Scientist: The target is a viral tail assembly chaperone: MAEQPRLFNIEDYKTAQRAQDAVKMYLVLPDGTRTDDYLMLVGTESSEFRGAKYVQEQRALEIARKDTIEERMAAVEDARVSVLAACIKGWSFDVPFSGAAAKELLAGAPYLADTVDTFISRRANFFAKPSTASSRTRKRKPS

The starting nanobody, numbered sequentially along its chain, is: EVQLVESGGGLVQAGGSLRLSCVASGIMSPLSLKAWYRQPPGNERDWVATISIVLIEYADSVKGRFTVSRDNAKNTLYLQMNSLEPEDTATYYCWDAQSNIWGQGTLVTVSS

In silico complex, binder last:
Amino acid sequence: MAEQPRLFNIEDYKTAQRAQDAVKMYLVLPDGTRTDDYLMLVGTESSEFRGAKYVQEQRALEIARKDTIEERMAAVEDARVSVLAACIKGWSFDVPFSGAAAKELLAGAPYLADTVDTFISRRANFFAKPSTASSRTRKRKPS
Amino acid sequence: EVQLVESGGGLVQAGGSLRLSCVASGIMSPLSLKAWYRQPPGNERDWVATISIVLIEYADSVKGRFTVSRDNAKNTLYLQMNSLEPEDTATYYCWDAQSNIWGQGTLVTVSS
């Protein structure tokens, strides 16, 4: 009895459960050098993303009341970084992981915040076959 | 990778209305700050409106007349322009802050 691959069914369109699975995103240095360091990320359909975004949206009145454009724009960026940090579930660094540490990392590394933002916005990074999920393996020499 | 395409510009009489659209193709962050700018003939590009997840802001010259909005399902940014004045004549551009990508622009001409 051979099982045929299912091409499409309603379950293929149900993305919420798979959106909860974290995926490794390997980090690159600003010069493009790949590293063995990674973040474990969830995407924009995850409960972490949606919940953090909802929380940040409740700040609209507070932010609008700030005195200067510079203060309001800083709060807008803080809101974005807070949502991105909520999507980090772990990392390879020797420093203990925490949500606060993740936010501090992104606040101090704008290029990394942008990298995370792009990664989690690409739906395919989370819904490809497991063997095709975004990952990098270290090699001693090119093949 | 991300392309932004504006549409909806044209010739309109003073006091009229237009709605501009900016459709993004490719991957665009739902968290990225987005904006409308305009470039009047012979002048520099001026900021018009900004929309983010927490804040919407307008240039003083357009407050009360223009409304920015977005439809995440359609990956589209809108600019509703009411009570148009000849001084609103410009090429209008949308901009995505994270990618630093601009659209090619759509011309709005307001005649008296």

All structures and binding outcomes here are computed rather than measured.

How would Ile27Lys, in CDR1, change the binder's engagement with the target?

Colleague: It leaves predicted engagement about the same, so the starting design stays as the parent. Ile27 rests against the target's Ser121 and Arg122, whereas lysine only grazes its Thr118. The binder shifts: its Ser29 moves a hydrogen bond from target Asp117 to Asp114, its Ser29 and Pro30 settle against Asp117, and its Leu31 leaves target Val83 and Leu84. These gains and losses may roughly cancel.

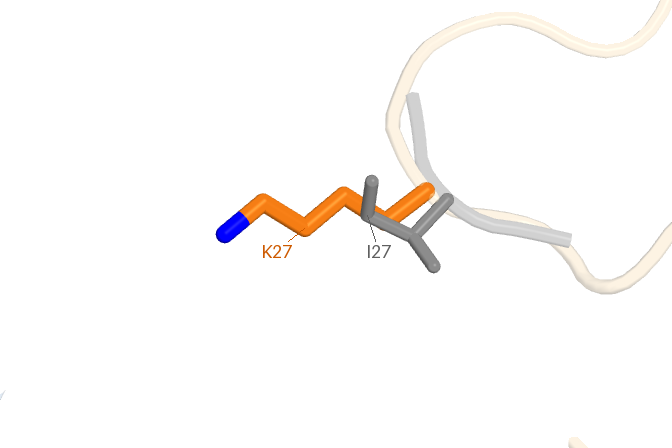
Ile27Lys, with the old binder laid onto the new pose, the old side chain gray and the new orange; target residues, blue in other close-ups, are too distant to draw. Dashes in these pictures mark polar contacts in a single prediction; the text follows the consensus of the predictions, so the two can differ.

Scientist: Does Leu31Asp, also in CDR1, make this a weaker binder?

Colleague: Yes, it is predicted to be far weaker. Leu31 nestles among the target's Phe49, Arg80, Val83 and Leu84, and with aspartate there is no reliable binding arrangement. Burying a charge among mostly nonpolar side chains is probably too costly, even with an arginine nearby.

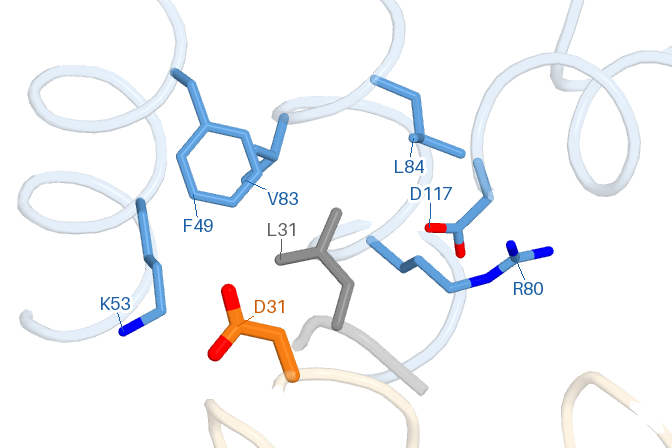
Leu31Asp laid onto the parent's pose, with target residues including Phe49, Arg80, Val83 and Leu84.

Scientist: Does the Ser29Asn variant, in the same loop, represent an improvement in binding?

Colleague: No, a large predicted regression. Ser29 hydrogen-bonds to target Asp117, and the variant cannot be placed with confidence. Asparagine can form hydrogen bonds too, so its longer reach or different geometry may be the difficulty.

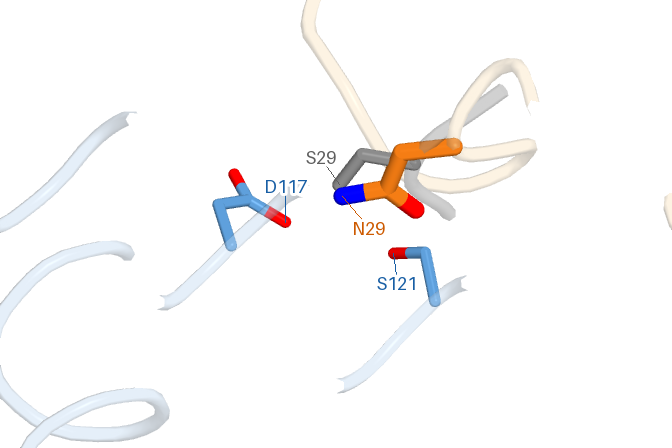
Ser29Asn laid onto the parent's pose, with target Asp117 and Ser121.

Scientist: How would Val54Thr, in CDR2, change engagement?

Colleague: It greatly weakens predicted engagement. Val54 lies against the target's Gln56, Ile63, Val76 and Ala79, while the threonine variant finds no convincing fit. The two residues are similar in shape, which suggests that this largely hydrophobic patch poorly accommodates a hydroxyl in place of a methyl group.

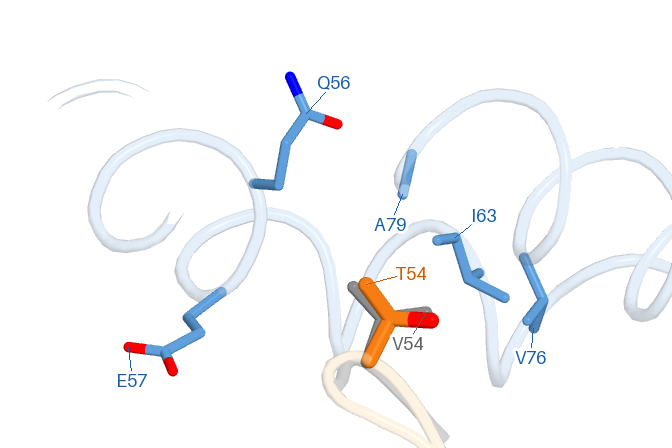
Val54Thr laid onto the parent's pose, with target residues including Gln56, Ile63, Val76 and Ala79.

Scientist: Does Ile27Tyr/Val54Leu/Leu55Ile weaken the binder?

Colleague: Yes, severely, according to the prediction. In the parent, CDR2's Leu55 touches target Ala64, Arg72 and Val76, adding to the packing of the binder's Ile27 and Val54. The variant's position is uncertain. All three replacements retain hydrophobic character, so shape may be at fault, but no single substitution can be blamed.

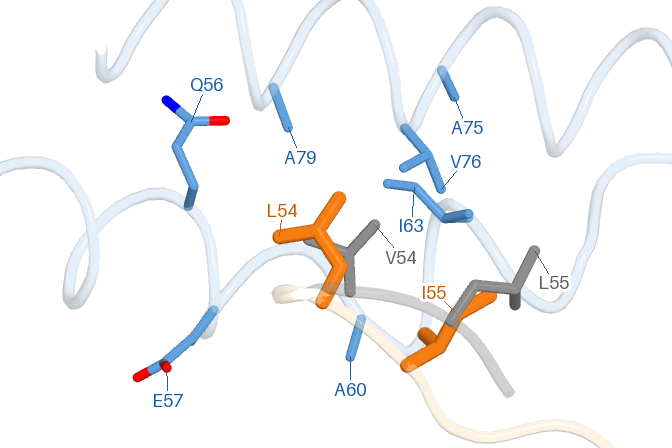
Val54Leu/Leu55Ile, with target residues including Gln56, Ala60, Ile63 and Val76.

Scientist: Is Ser52Gly, in CDR2, an improvement?

Colleague: No, predicted binding is much worse. Ser52 only brushes target Val76, yet the glycine variant yields no dependable complex. That faint contact does not explain the loss. Glycine gives the backbone more freedom and might loosen the loop.

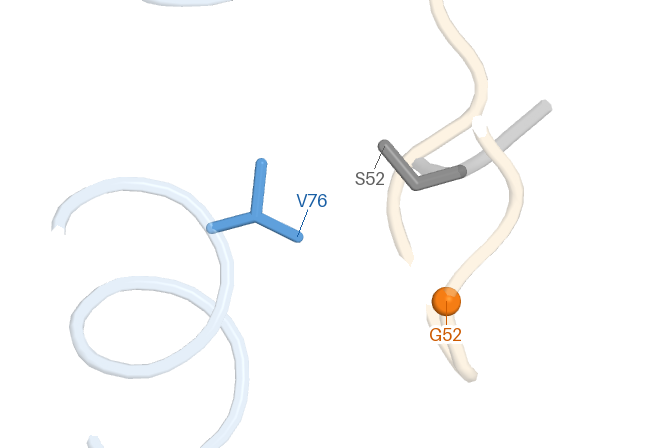
Ser52Gly, with target Val76.

Scientist: What would Ser29Val/Ser52Ala/Leu55Phe do to engagement?

Colleague: Modelled engagement is about unchanged, and the parent is kept. Val29 gives up serine's hydrogen bond and leans on target Asp114 and Asp117. Ala52 still just skims target Val76, and Phe55 meets target Ile63 and Val76, leaving Ala64 and Arg72.

The binder also shifts. Its Pro30 gains contact with target Asp117, Thr118 and Ser121, while its Ile27 loses Ser121 and its Leu31 loses target Arg80 and Val83. The Ser29 hydrogen bond thus seems dispensable, at least in this combination.

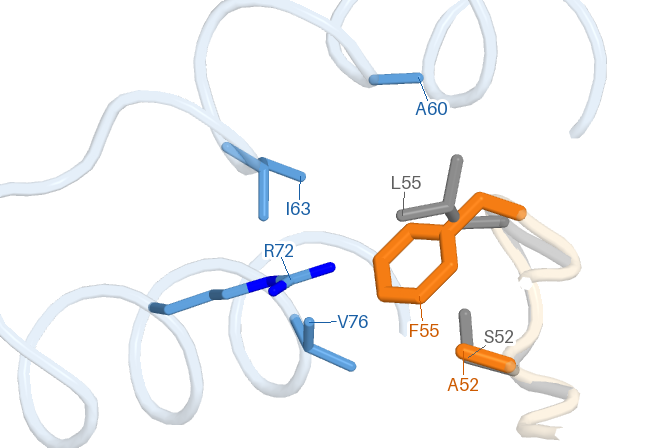
Ser52Ala/Leu55Phe, with the old binder laid onto the new pose, and target Ala60, Ile63, Arg72 and Val76.

Scientist: Does Ser52Val alone make a weaker binder?

Colleague: Yes, far weaker in the prediction, with no trustworthy placement. Serine's glancing contact with target Val76 again explains little. Since alanine is tolerated in the previous step, valine's branching next to the backbone may be what disturbs the loop.

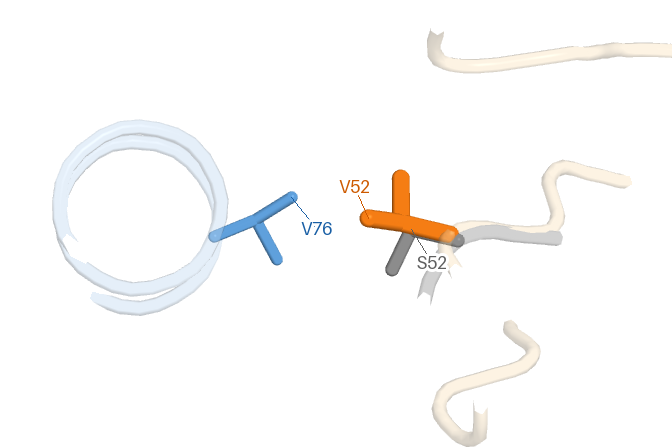
Ser52Val laid onto the parent's pose, with target Val76.

Scientist: Does Met28Asn/Leu31Tyr/Ile53Lys, spanning CDR1 and CDR2, improve binding?

Colleague: No, it is a large computed regression. In the parent, Met28 has no consistent target contact, Leu31 occupies the patch around target Phe49, and Ile53 touches target Ala79. The variant has no well-defined binding mode. Tyrosine might crowd its patch, or lysine might bring charge to a nonpolar spot, but their effects cannot be separated.

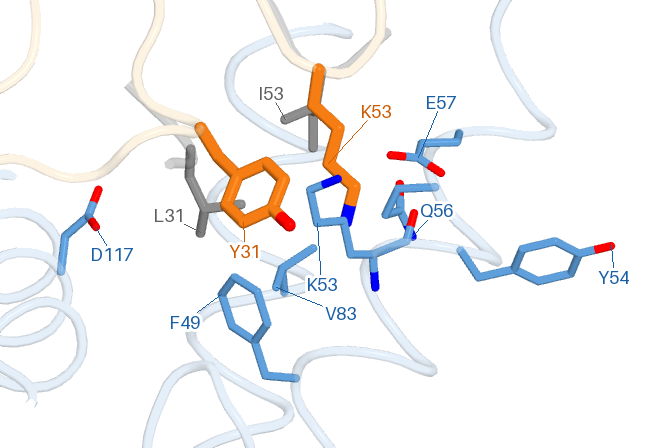
Leu31Tyr/Ile53Lys laid onto the parent's pose, with target residues including Phe49, Lys53, Gln56 and Val83.

Scientist: How would Ile53Asp by itself affect engagement?

Colleague: It is expected to weaken it greatly. Isoleucine offers a nonpolar surface to target Ala79, and with aspartate no credible complex emerges. A carboxylate there would probably shed water without adequate compensation.

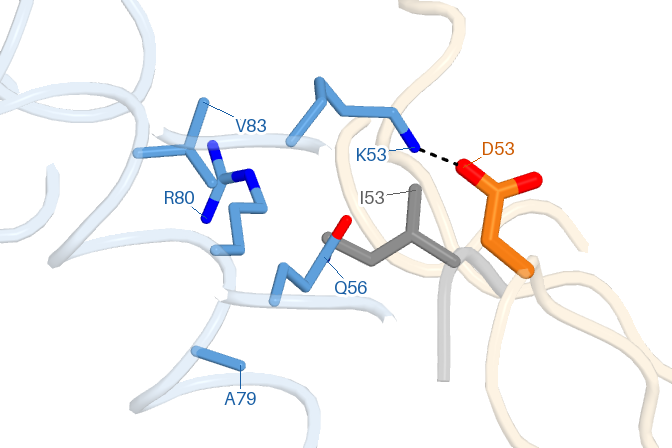
Ile53Asp, with target Lys53, Gln56, Ala79, Arg80 and Val83.

Scientist: Does Val54Ala/Leu55Ile/Glu57Asp, all in CDR2, make this a weaker binder?

Colleague: Yes, a much weaker one in the prediction, so the starting design is still the parent. There, Val54 and Leu55 cover the surface around target Val76, and the binder's Glu57 forms a salt bridge with target Arg72. The variant has no secure placement. Alanine could leave a gap, isoleucine could fit differently, and the shorter aspartate might not reach the arginine, but this step cannot tell these possibilities apart.

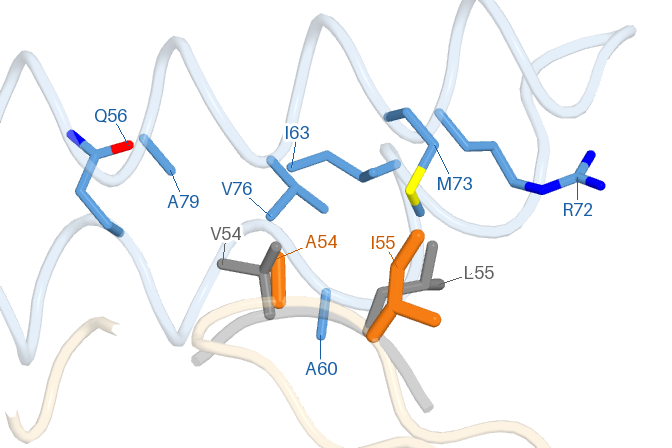
Val54Ala/Leu55Ile, with target residues including Ile63, Arg72, Val76 and Ala79.

Scientist: Does the Ile27Val variant, back in CDR1, represent an improvement?

Colleague: Yes, a predicted improvement, and it becomes the parent. Valine, one carbon smaller, keeps the contact with target Ser121 but at this step lacks the one with Arg122. Nothing new forms, so the contacts do not account for the gain.

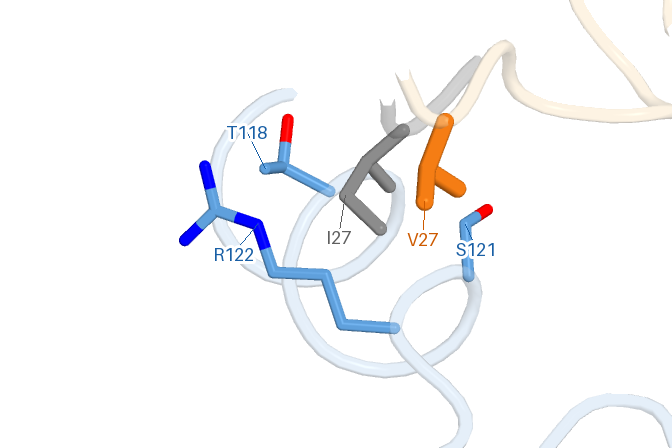
Ile27Val, with target Thr118, Ser121 and Arg122.

Scientist: How would Ile53Phe, in CDR2, change this parent's engagement?

Colleague: It strengthens modelled engagement and is carried forward with Val27. Where isoleucine touches only target Ala79, phenylalanine also reaches the target's Lys53, Gln56, Arg80 and Val83. The binder's Leu31 picks up target Lys53 as well. The ring probably fills space between the target's helices, where even long polar side chains offer carbon surface to lie against.

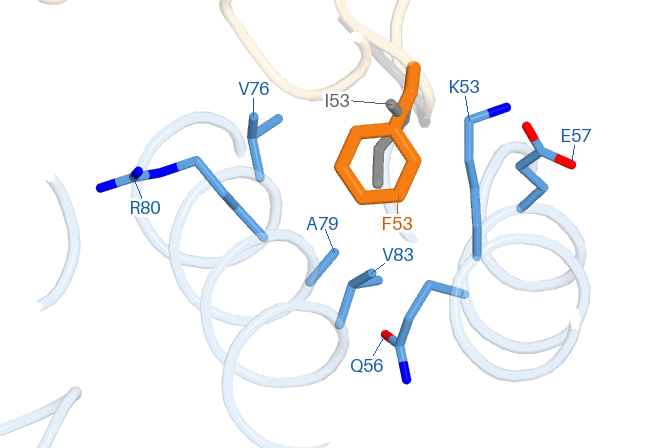
Ile53Phe, with target residues including Lys53, Gln56, Ala79, Arg80 and Val83.

Scientist: Does Pro30Ile/Ser52Gln/Val54Phe, across CDR1 and CDR2, make a weaker binder?

Colleague: No, a stronger one by prediction, and all three substitutions join the parent. Ile30 keeps proline's contact with target Phe49 and trades target Thr44 for Lys53. Gln52 rests on target Val76, which serine hardly reaches, and hydrogen-bonds to target Glu77. Phe54 retains target Ile63, Val76 and Ala79, exchanging the target's Gln56 for its Glu57 and Ala60.

Nearby, the binder's Phe53 adds target Glu57 and Val76, and its Leu55 swaps target Ala64 for Met73. Its Leu31 loses target Lys53, and its own Glu57 loses packing against target Arg72, though the salt bridge remains. Fuller coverage of the helices and the new hydrogen bond may both help, but no one substitution can take the credit.

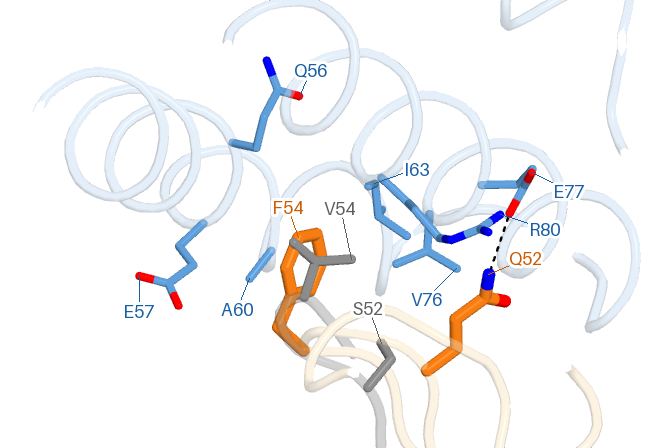
Ser52Gln/Val54Phe, with target residues including Glu57, Ala60, Ile63, Val76 and Glu77.

Scientist: Does the Phe53Trp variant represent an improvement in binding?

Colleague: No, computed binding is neither clearly better nor worse, so the parent keeps phenylalanine. Tryptophan touches the same target residues and adds a hydrogen bond to the target's Glu57. Meanwhile, the binder's Leu31 loses target Leu84 and its Phe54 loses target Ala79. The larger ring may gain its bond at the expense of its neighbours' fit.

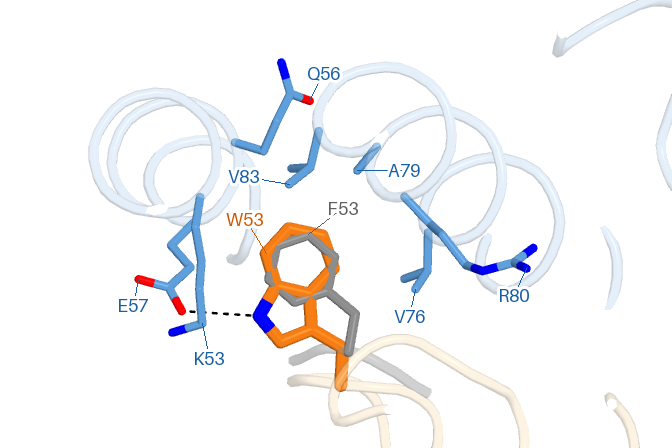
Phe53Trp, with target residues including Lys53, Glu57, Val76, Ala79 and Val83.

Scientist: Which design comes out best overall?

Colleague: The one carrying Ile27Val/Pro30Ile/Ser52Gln/Ile53Phe/Val54Phe. It is predicted to bind far better than the start, with a confidently modelled interface. Its sequence is: EVQLVESGGGLVQAGGSLRLSCVASGVMSILSLKAWYRQPPGNERDWVATIQFFLIEYADSVKGRFTVSRDNAKNTLYLQMNSLEPEDTATYYCWDAQSNIWGQGTLVTVSS

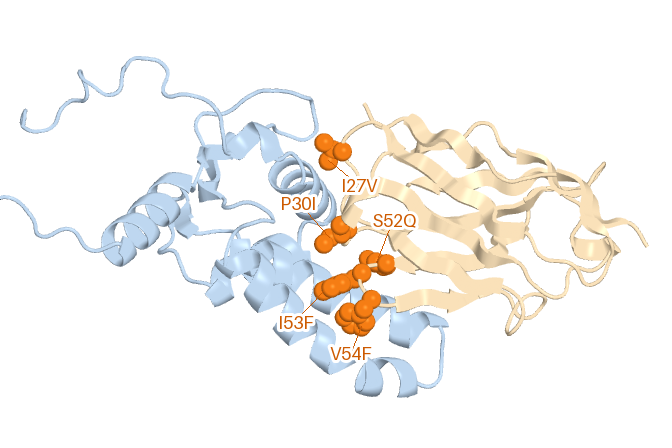
The whole final complex, with the target pale blue, the binder pale orange and the side chains that differ from the start as orange spheres.

Scientist: What does this target want from a binder?

Colleague: The predictions favor hydrophobic coverage of its helices. The binder's Leu31, Phe53, Phe54 and Leu55 form the core, against target Phe49, Ile63, Val76, Ala79 and Val83, with the binder's Ile30, Leu33 and framework Trp47 extending it. An aromatic ring at binder position 53 helps on its own, though tryptophan adds no advantage over phenylalanine. Valine is preferred at 27, while Ile30, Gln52 and Phe54 are supported only as a group.

Polar links complete the favored design: binder Ser29 to target Asp117, binder Gln52 to target Glu77, binder Glu57 to target Arg72, and CDR3's Gln98 to target Arg80 and Thr118.

In the binder, the predictions argue against aspartate at 31 or 53, threonine at 54, asparagine at 29, and glycine or valine at 52. Both combinations containing Leu55Ile also fare badly, though that substitution is never isolated. Overall, they favor a well-filled nonpolar core, with hydrogen bonds and charges around its edge.